Editing a nanobody against an Enterococcus NAD(P)H-hydrate dehydratase

The target is ADP-dependent NAD(P)H-hydrate dehydratase from Enterococcus, possibly just one domain of it.

Target sequence: MLIDKQLVKRVITPRPKISHKGTFGRVVLIGGNEQYGGAIIMSALAAVHSGAGLTTVVTDEKNRSALHSHLPEAMIVDWTDTDQFLSVIKQANVLLIGPGLGTSSKSLERFKQVLENQLKEQWLVIDGSALSLLAAN

Starting nanobody, numbered sequentially along the chain: QVQLQESGGGLVQPGGSLRLSCAASGSIISDYDVGWYRQPPGKQREWVATILTGGLTLYADSVKGRFAISRDNAKNTVYLQMNDLKPEDTAVYYCNAGRYFRNSWGQGTQVTVSS

This is the structural model for those sequences.
């Protein structure tokens, strides 16, 4: 299975065709480990510029300051906070996982949790390191 | 076109409490995901807490356990209860109401935590 940046742009950019009361426009992006934050920042900027009503970035705490500098309106959830992680992925209209995620055991754990907890009504976009994790498994 | 007005800021000593209010007009606040954000002196605005349309609450790590966000639909108002305040909580606090392709910001209320 191949997912590329054009697919991500289509999922984030197009007006949703499925109608849910009060829930359109919640985008959750999961990525940016302890070492690599640039990719998740760029992905989150794209989501905000596409008109998401609420953008949430699930990332390592070291990326918080850079995200606030670029995206003051984004919610930022530490990827080690399992309870809030699970809460935000269940509330999302669109889940994007991969940019800067890495391929560590923590990265794999979070990826598996997204797959295990994904709801039928959500759009799931897999990019970056998550594609590598998917290919290895 | 929801309009938001924050209130309840002020000067408080470390360990003290304040309750901020975000009063909405022009729309029903329960139709929005409402968040509190703050801008410390010389720094960028940062997320603090959010209450979703369905009532789920989420908090930044730095305030979890000390701050509580809530909504009173009869008063069309979202609150931020701030307990055990610390000097690093000093900031202008803004509320934001967002839904599908729209975001509105209030004008902000100053919170200063100083001995």
């Amino acid at each position: 299975m191949l997912i590329d940046k054009q697919l991500v742009k289509r999922v984030i950019t197009p007006r949703p065709k499925i109608s849910h009361k009060g829930t359109f426009g919640r985008v959750v992006l999961i990525g940016g480990n302890e070492q690599y934050g640039g990719a998740i920042i760029m992905s989150a900027l794209a989501a905000v510029h596409s008109g998401a009503g609420l953008t949430t970035v699930v990332t390592d705490e070291k990326n918080r300051s850079a995200l606030h500098s670029h995206l003051p309106e984004a919610m930022i959830v530490d990827w080690t906070d399992t309870d809030q992680f699970l809460s935000v992925i269940k509330q999302a209209n669109v889940l994007l996982i991969g940019p800067g995620l890495g391929t560590s055991s923590k990265s794999l754990e979070r990826f598996k949790q997204v797959l295990e907890n994904q709801l039928k009504e959500q759009w799931l976009v897999i990019d970056g390191s998550a594609l590598s994790l998917l290919a290895a498994n | 076109q929801v309009q938001l007005q924050e209130s309840g800021g002020g000067l408080v000593q470390p360990g003290g409490s304040l309750r901020l209010s975000c009063a909405a007009s022009g729309s029903i606040i329960s139709d929005y995901d409402v968040g509190w954000y703050r801008q410390p002196p010389g720094k960028q605005r940062e997320w603090v807490a959010t209450i979703l349309t369905g009532g789920l609450t989420l908090y930044a790590d730095s305030v979890k356990g000390r701050f509580a966000i809530s909504r009173d639909n009869a008063k069309n108002t979202v609150y931020l209860q701030m307990n055990d305040l610390k000097p690093e909580d000093t900031a202008v606090y803004y509320c934001n109401a967002g839904r599908y392709f729209r975001n509105s910001w209030g004008q902000g209320t100053q919170v200063t935590v100083s001995s």

All structures and binding effects here are computed predictions, and none is an experimental measurement.

The first variant combines Leu52→Phe, Leu58→Gly and Arg99→Thr. In CDR2, Leu52 rests against target Arg26 and Gln91, and Leu58 against target Met75, Gln84 and Val88, while Arg99 in CDR3 grazes target Gly53. The calculation strongly disfavors the variant and finds no reliable binding pose. Glycine removes a hydrophobic side chain and phenylalanine may crowd its site, but the effects cannot be separated.

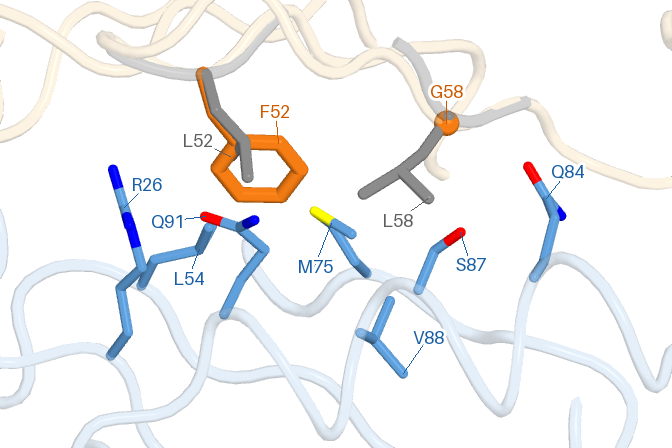
Leu52→Phe and Leu58→Gly overlaid on the earlier pose near target Arg26, Met75 and Val88, with old side chains gray, new ones orange and target residues blue. Here and below, any dashes link polar atoms that lie close in one sampled model; the text counts only contacts that most of the models share.

Next, Leu52→Ser replaces the leucine beside target Arg26 and Gln91, and Phe101→Tyr alters a CDR3 ring touching target Gly51. This is a much poorer predicted binder, with no dependable pose. Serine may be too small to cover the nonpolar stems of those two target side chains.

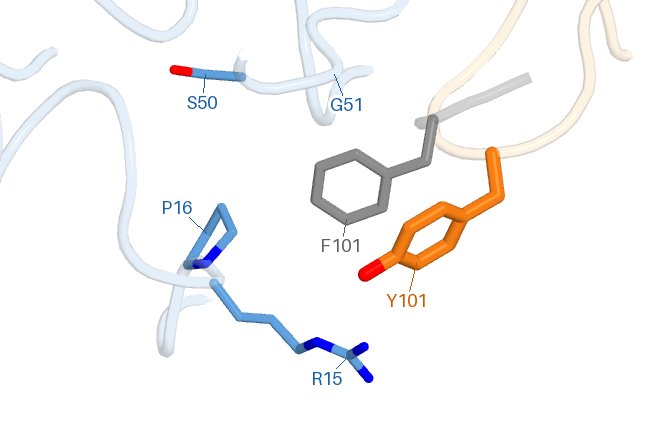
Phe101→Tyr overlaid on the earlier pose near target Pro16 and Gly51.

Leu52→Pro changes the same leucine, together with Tyr100→His, where the CDR3 tyrosine leans on target Phe24. The pair is predicted to destabilize the complex greatly, leaving its geometry uncertain. Proline restricts the backbone and could distort CDR2.

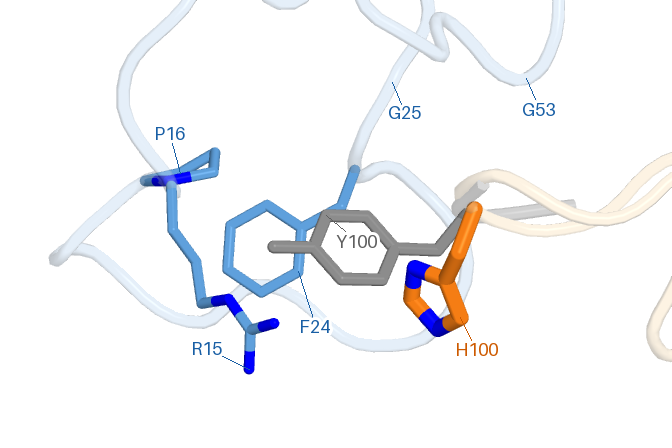
Tyr100→His overlaid on the earlier pose near target Phe24.

Another variant carries Leu52→Met, Thr53→Arg, Leu58→Gln and Gly98→Ala. Besides the two leucines, this changes a threonine that hydrogen-bonds to target Arg26 and a glycine brushing target Gly53. It is heavily disfavored, and no trustworthy pose emerges. Replacing a partner of Arg26 with another positive charge is one plausible cause.

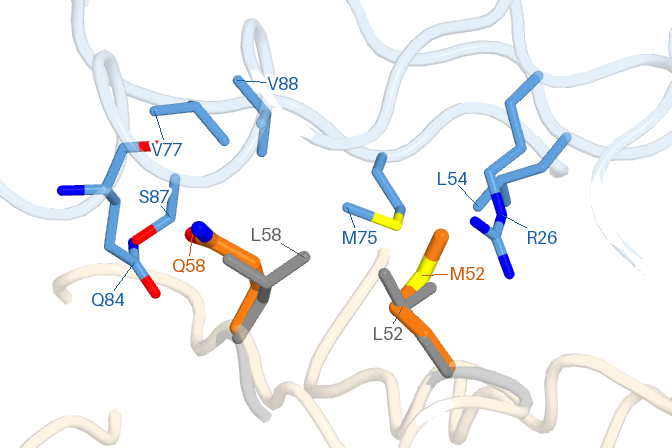
Leu58→Gln and Leu52→Met overlaid on the earlier pose near target Arg26, Met75 and Val88.

Asp33→Gln, Thr50→Leu, Phe101→Leu and Asn103→Met come together. Asp33 in CDR1 forms a salt bridge with target Arg26 and touches target Leu54. Thr50 meets target Met75, Phe101 meets target Gly51, and Asn103 skims target Ala52 and Gly53. The result is a far poorer predicted binder that cannot be placed reliably. Neutral glutamine cannot keep the salt bridge, which may contribute.

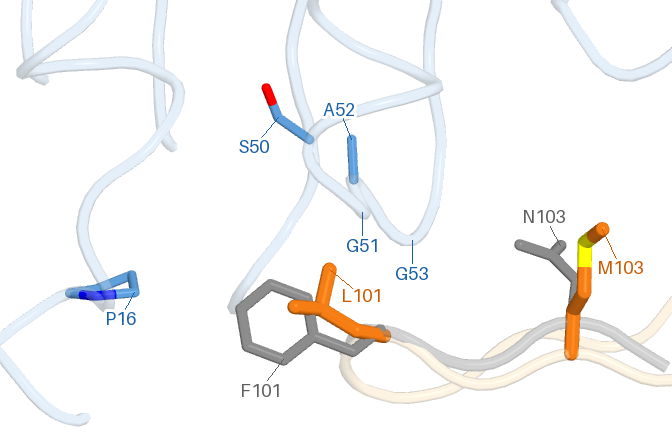
Phe101→Leu and Asn103→Met overlaid on the earlier pose near target Gly51, Ala52 and Gly53.

Gly98→Asp and Asn103→Tyr enlarge two CDR3 residues that lie lightly against the target loop around Gly53. The calculation disfavors them by a wide margin and settles on no convincing pose. The faint original contacts do not explain so large a loss.

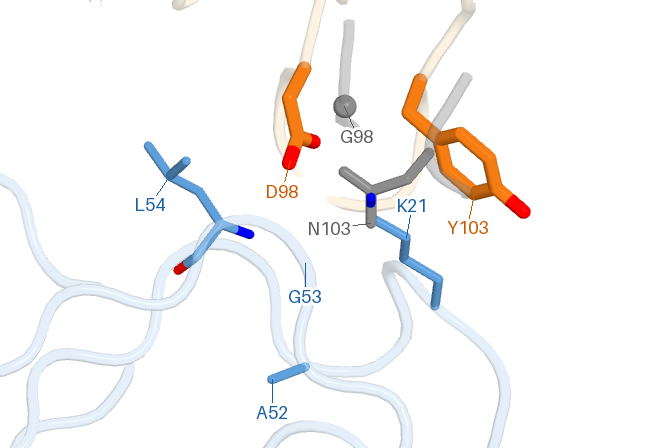
Gly98→Asp and Asn103→Tyr near target Lys21, Ala52, Gly53 and Leu54.

The next set is Leu56→Lys, Leu58→Tyr, Tyr100→Gly and Asn103→Ser. Leu56 lies on Ser87 and Gln91 of a target helix, next to Leu58 on the Met75 patch. Tyr100 contacts target Phe24, and Asn103 sits at the edge of the interface. Substantial destabilization is predicted, without a credible pose. Lysine may be a poor substitute for leucine against the helix, though nothing isolates it.

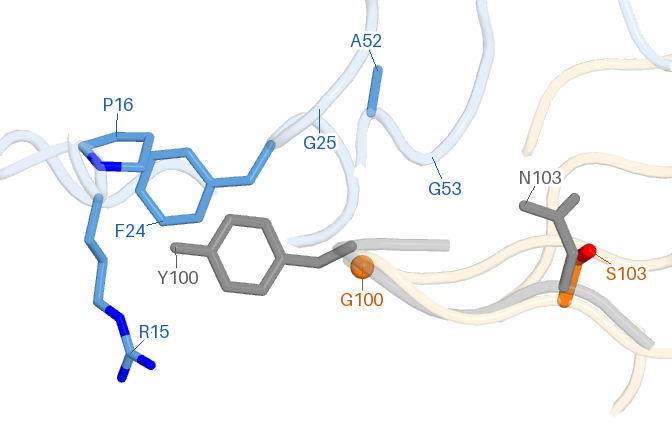
Tyr100→Gly and Asn103→Ser overlaid on the earlier pose near target Phe24, Ala52 and Gly53.

Asp33→Gln, Leu58→Asn, Gly98→Ser and Phe101→Leu alter the residues facing target Arg26, Met75, Gly53 and Gly51, respectively. This variant is a much poorer predicted binder with an unresolved pose. It gives up the salt bridge and puts a small polar group on a largely hydrophobic patch, and either could be costly.

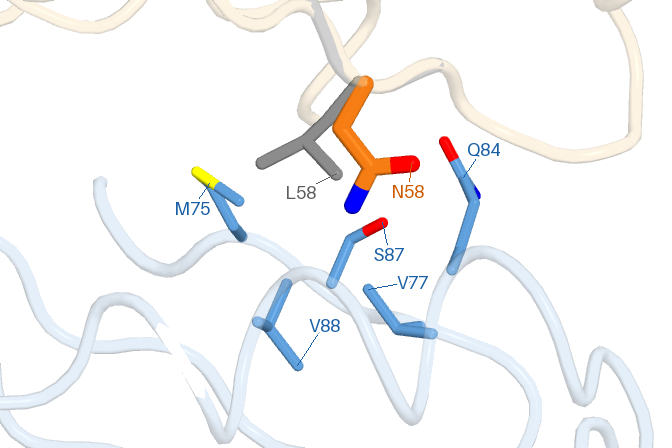
Leu58→Asn overlaid on the earlier pose near target Met75, Gln84 and Val88.

Then come Gly54→Asn, Gly98→Lys and Phe101→Arg. Gly54 in CDR2 has no consistent target contact, Gly98 grazes target Gly53, and Phe101 touches target Gly51. The calculation favors this variant, which replaces the starting nanobody as the working design. Asn54 hydrogen-bonds to target Gln91, Lys98 reaches target Gly53, Leu54 and Glu73, and Arg101 makes a backbone-to-backbone hydrogen bond with target Gly51. Adding contacts where two glycines offered little probably helps, and lysine suits the acidic Glu73, but the three edits share the credit.

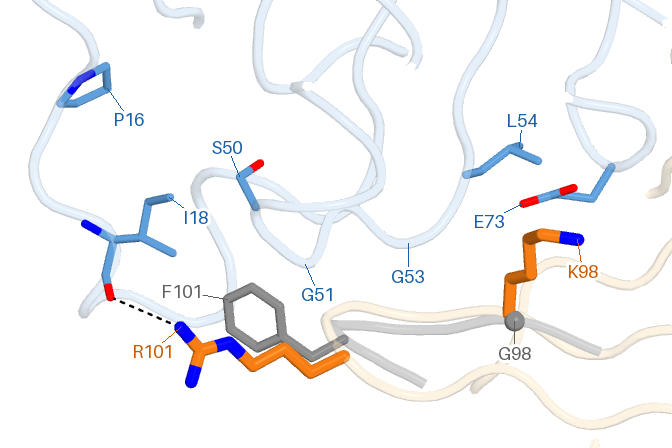
Phe101→Arg and Gly98→Lys near target Gly51, Gly53, Leu54 and Glu73.

On this background, Leu58→Tyr changes the contact with target Met75, Gln84 and Val88, and Tyr100→Phe changes a ring now touching target Phe24 and Gly51. The outcome is a far poorer predicted binder with no reliable pose. Both edits preserve hydrophobic bulk, so the contacts offer no clear explanation.

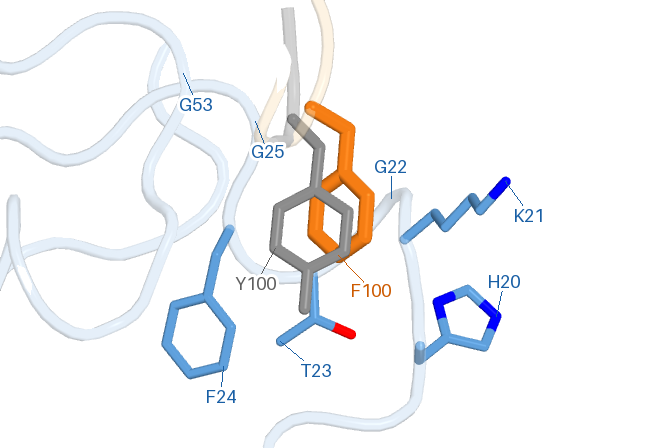
Tyr100→Phe overlaid on the earlier pose near target Thr23, Phe24 and Gly53.

Leu58→Tyr and Tyr100→Gly, at those same sites, are joined by Asp33→Asn and Tyr59→Ala. Asp33 still pairs with target Arg26, and the backbone of Tyr59 hydrogen-bonds to target Gln84. These edits are predicted to destabilize the complex severely, and the pose is indeterminate. The lost Asp33 charge is again a suspect. Alanine could in principle keep the backbone bond.

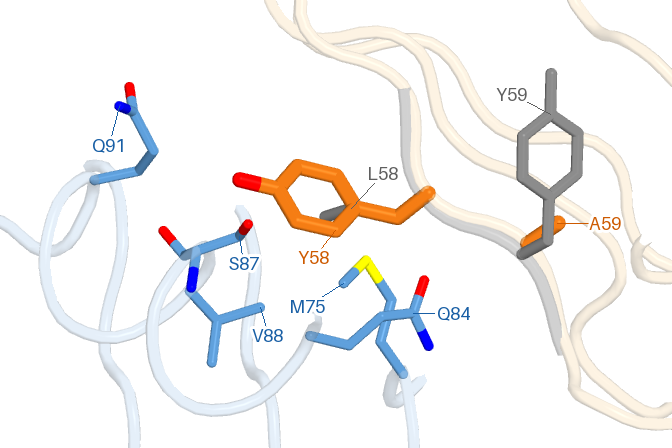
Leu58→Tyr and Tyr59→Ala overlaid on the earlier pose near target Met75, Gln84 and Val88.

Leu58→Phe is paired with Tyr100→Gly, replacing the leucine on target Met75, Gln84 and Val88 and the tyrosine on target Phe24 and Gly51. This is a better predicted binder and becomes the working design. Phe58 keeps the leucine's partners and adds target Ser87, while Gly100 only skims target Ala52 and Gly53. Elsewhere, binder Tyr37 gains contact with target Pro72, while Lys64 loses target Gln84 and Lys98 loses target Gly53. A broader ring may cover the patch more fully, and the tyrosine at 100 appears dispensable here.

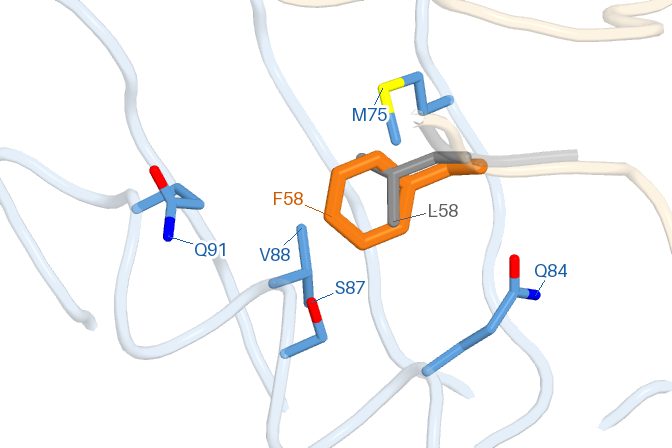
Leu58→Phe near target Met75, Gln84, Ser87 and Val88.

The following variant has Leu52→Ile, Thr57→Ile and Phe58→Tyr. Leu52 still meets target Arg26 and Gln91, Thr57 has no lasting target contact, and Phe58 covers the Met75 patch. It is strongly disfavored, with no dependable pose. The edits at the interface are conservative, and the contacts do not reveal the cause.

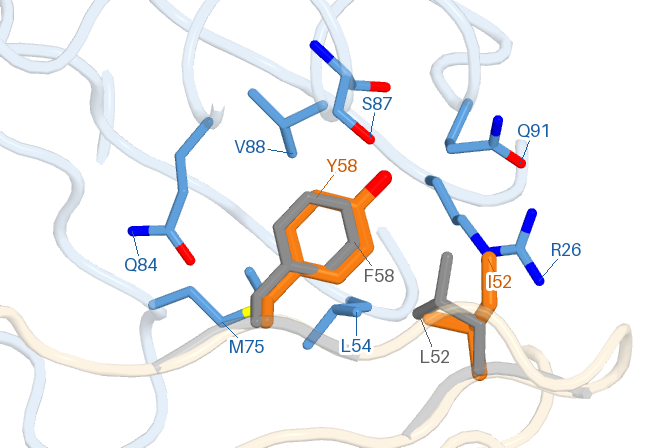
Phe58→Tyr and Leu52→Ile overlaid on the earlier pose near target Arg26, Met75 and Gln91.

Leu52→Ile and Phe58→Tyr are tried with Ile28→Thr, at a CDR1 position without regular target contact. Again a large destabilization is predicted and the pose is uncertain. The shared pair might be responsible, but so might each variant's third edit.

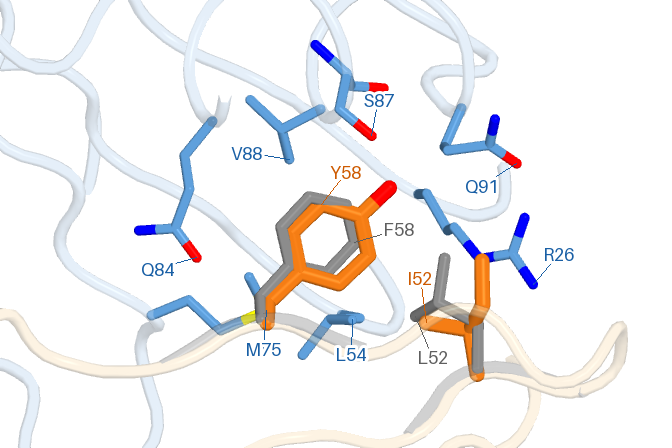
Phe58→Tyr and Leu52→Ile overlaid on the earlier pose near target Arg26, Ser87 and Val88.

Leu52→Ile and Phe58→Tyr are then combined with Arg99→Lys and Asn103→Gly. In the working design, Arg99 brushes target Lys21 and Asn103 brushes target Glu73. This combination is predicted to stabilize the complex, and all four edits are carried forward. Ile52 keeps target Arg26 and Gln91, and Tyr58 keeps the phenylalanine's contacts while adding a hydrogen bond to target Ser87. Neither Lys99 nor Gly103 touches the target consistently.

Contacts shift elsewhere too. Binder Arg45 meets target Pro72, Lys64 regains target Gln84, Lys98 trades target Leu54 and Glu73 for Gly53, and Gln44 loses a hydrogen bond to target Ser69. The Tyr58 bond may help, yet the same CDR2 pair appears in two strongly disfavored variants. Its effect seems to depend on the accompanying edits, perhaps through the shape of CDR3.

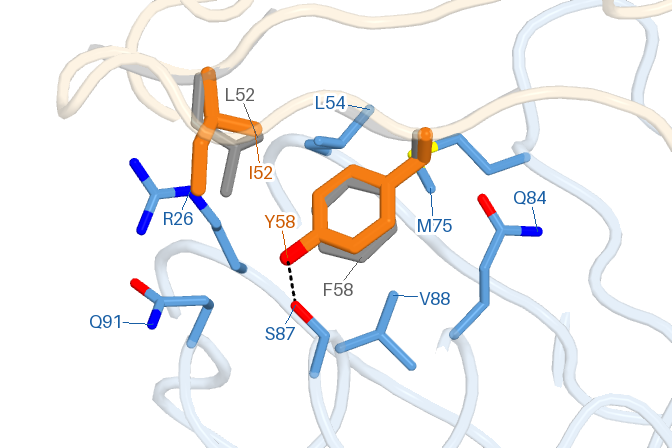
Phe58→Tyr and Leu52→Ile near target Arg26, Met75, Ser87 and Gln91.

Thr50→Met, Asn54→Ser, Lys98→His and Arg101→Thr follow. Thr50 touches target Met75, Asn54 hydrogen-bonds to target Gln91, and Lys98 and Arg101 lie against target Gly53 and Gly51. The variant is a poorer predicted binder. Met50 adds target Leu54, His98 contacts target Leu54 and Glu73, and binder Arg102 gains target Val48. However, Ser54 only grazes Gln91, and Thr101 merely skims target Thr23 and Gly51 through Gly53. The lost hydrogen bond and looser contact at 101 may outweigh the gains.

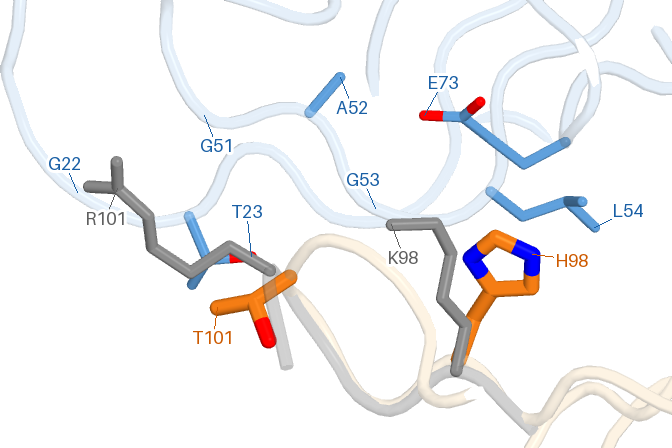
Lys98→His and Arg101→Thr near target Thr23, Gly51, Leu54 and Glu73.

Thr50→Ile and Lys98→Glu change the residues against target Met75 and Gly53. The calculation heavily disfavors them and yields no credible pose. Glutamate could be repelled by nearby target Glu73, which would also fit the earlier result with aspartate at 98, though neither acid is tested alone.

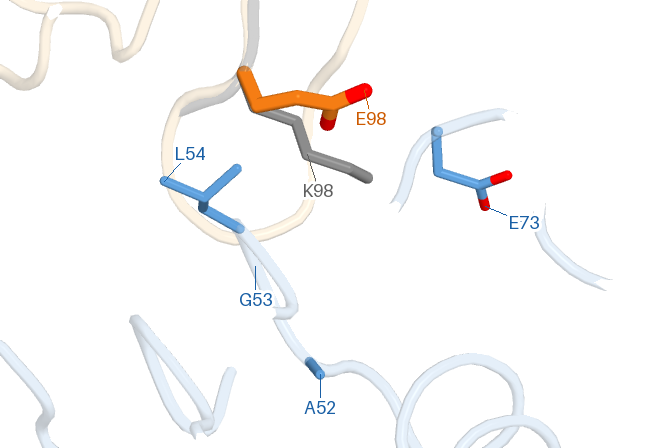
Lys98→Glu overlaid on the earlier pose near target Gly53, Leu54 and Glu73.

Asn54→Leu and Leu56→Asn replace two partners of target Gln91, while Lys98→Val and Arg101→Ser shorten the side chains at target Gly53 and Gly51. This gives a much poorer predicted binder that cannot be positioned reliably. Leucine cannot make the Asn54 side-chain hydrogen bond, one of several possible losses.

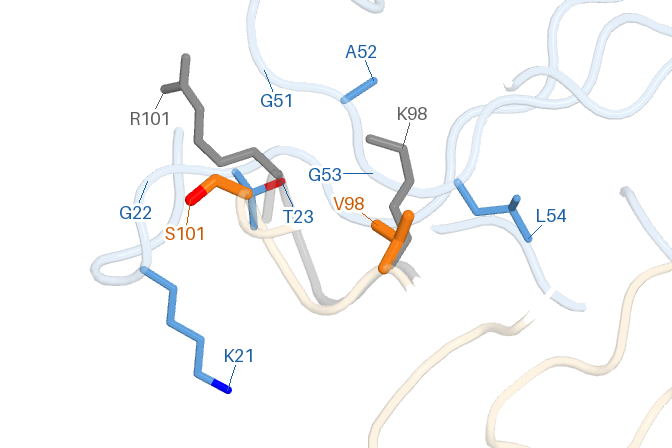
Arg101→Ser and Lys98→Val overlaid on the earlier pose near target Gly51, Gly53 and Leu54.

The best design overall carries Leu52→Ile, Gly54→Asn, Leu58→Tyr, Gly98→Lys, Arg99→Lys, Tyr100→Gly, Phe101→Arg and Asn103→Gly. It is a far better predicted binder than the start, with a confidently modelled interface.

Final sequence: QVQLQESGGGLVQPGGSLRLSCAASGSIISDYDVGWYRQPPGKQREWVATIITNGLTYYADSVKGRFAISRDNAKNTVYLQMNDLKPEDTAVYYCNAKKGRRGSWGQGTQVTVSS

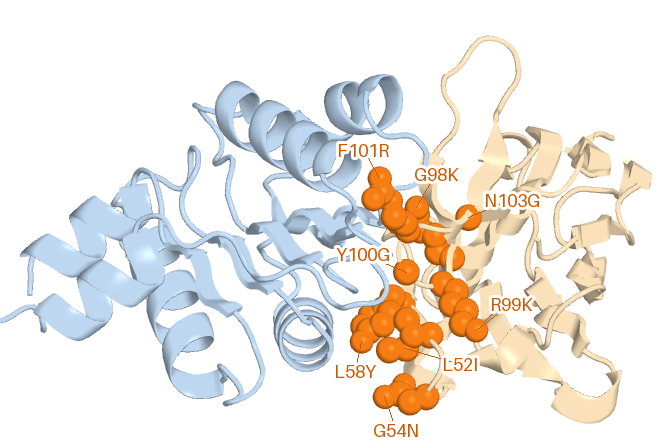
The final complex, with the target pale blue, the binder pale orange and side chains that differ from the start as orange spheres.

Against this target, the predictions favor surrounding its Arg26 with an acid at binder position 33, a hydrogen-bonding threonine at 53 and a branched aliphatic residue at 52. On the target's Met75, Gln84, Ser87 and Val88 patch they favor an aromatic ring at 58, with tyrosine favored in only one of the combinations tried. Target Gln91 is served by Asn54 and Leu56. In CDR3, the favored designs put long basic side chains at 98 and 101 against the target's Gly51 to Gly53 loop, and position 100 needs no ring.

The binder's framework also carries much of the modelled interface, although it is never edited. Tyr37 and Trp105 meet target Glu73, Trp47 lies on target Met75 and Ile76, and Lys64 forms a salt bridge with target Asp81. Binder Asp61 remains near target Glu61, Asp78 and Asp81, a possible repulsion that goes untested.

The calculations disfavor variants that neutralize Asp33, put small or polar nonaromatic residues at 58, enlarge Thr50, replace Asn54 or place an acid at 98. Every variant contains several edits, so these are preferences among combinations, and each may shift on a different background.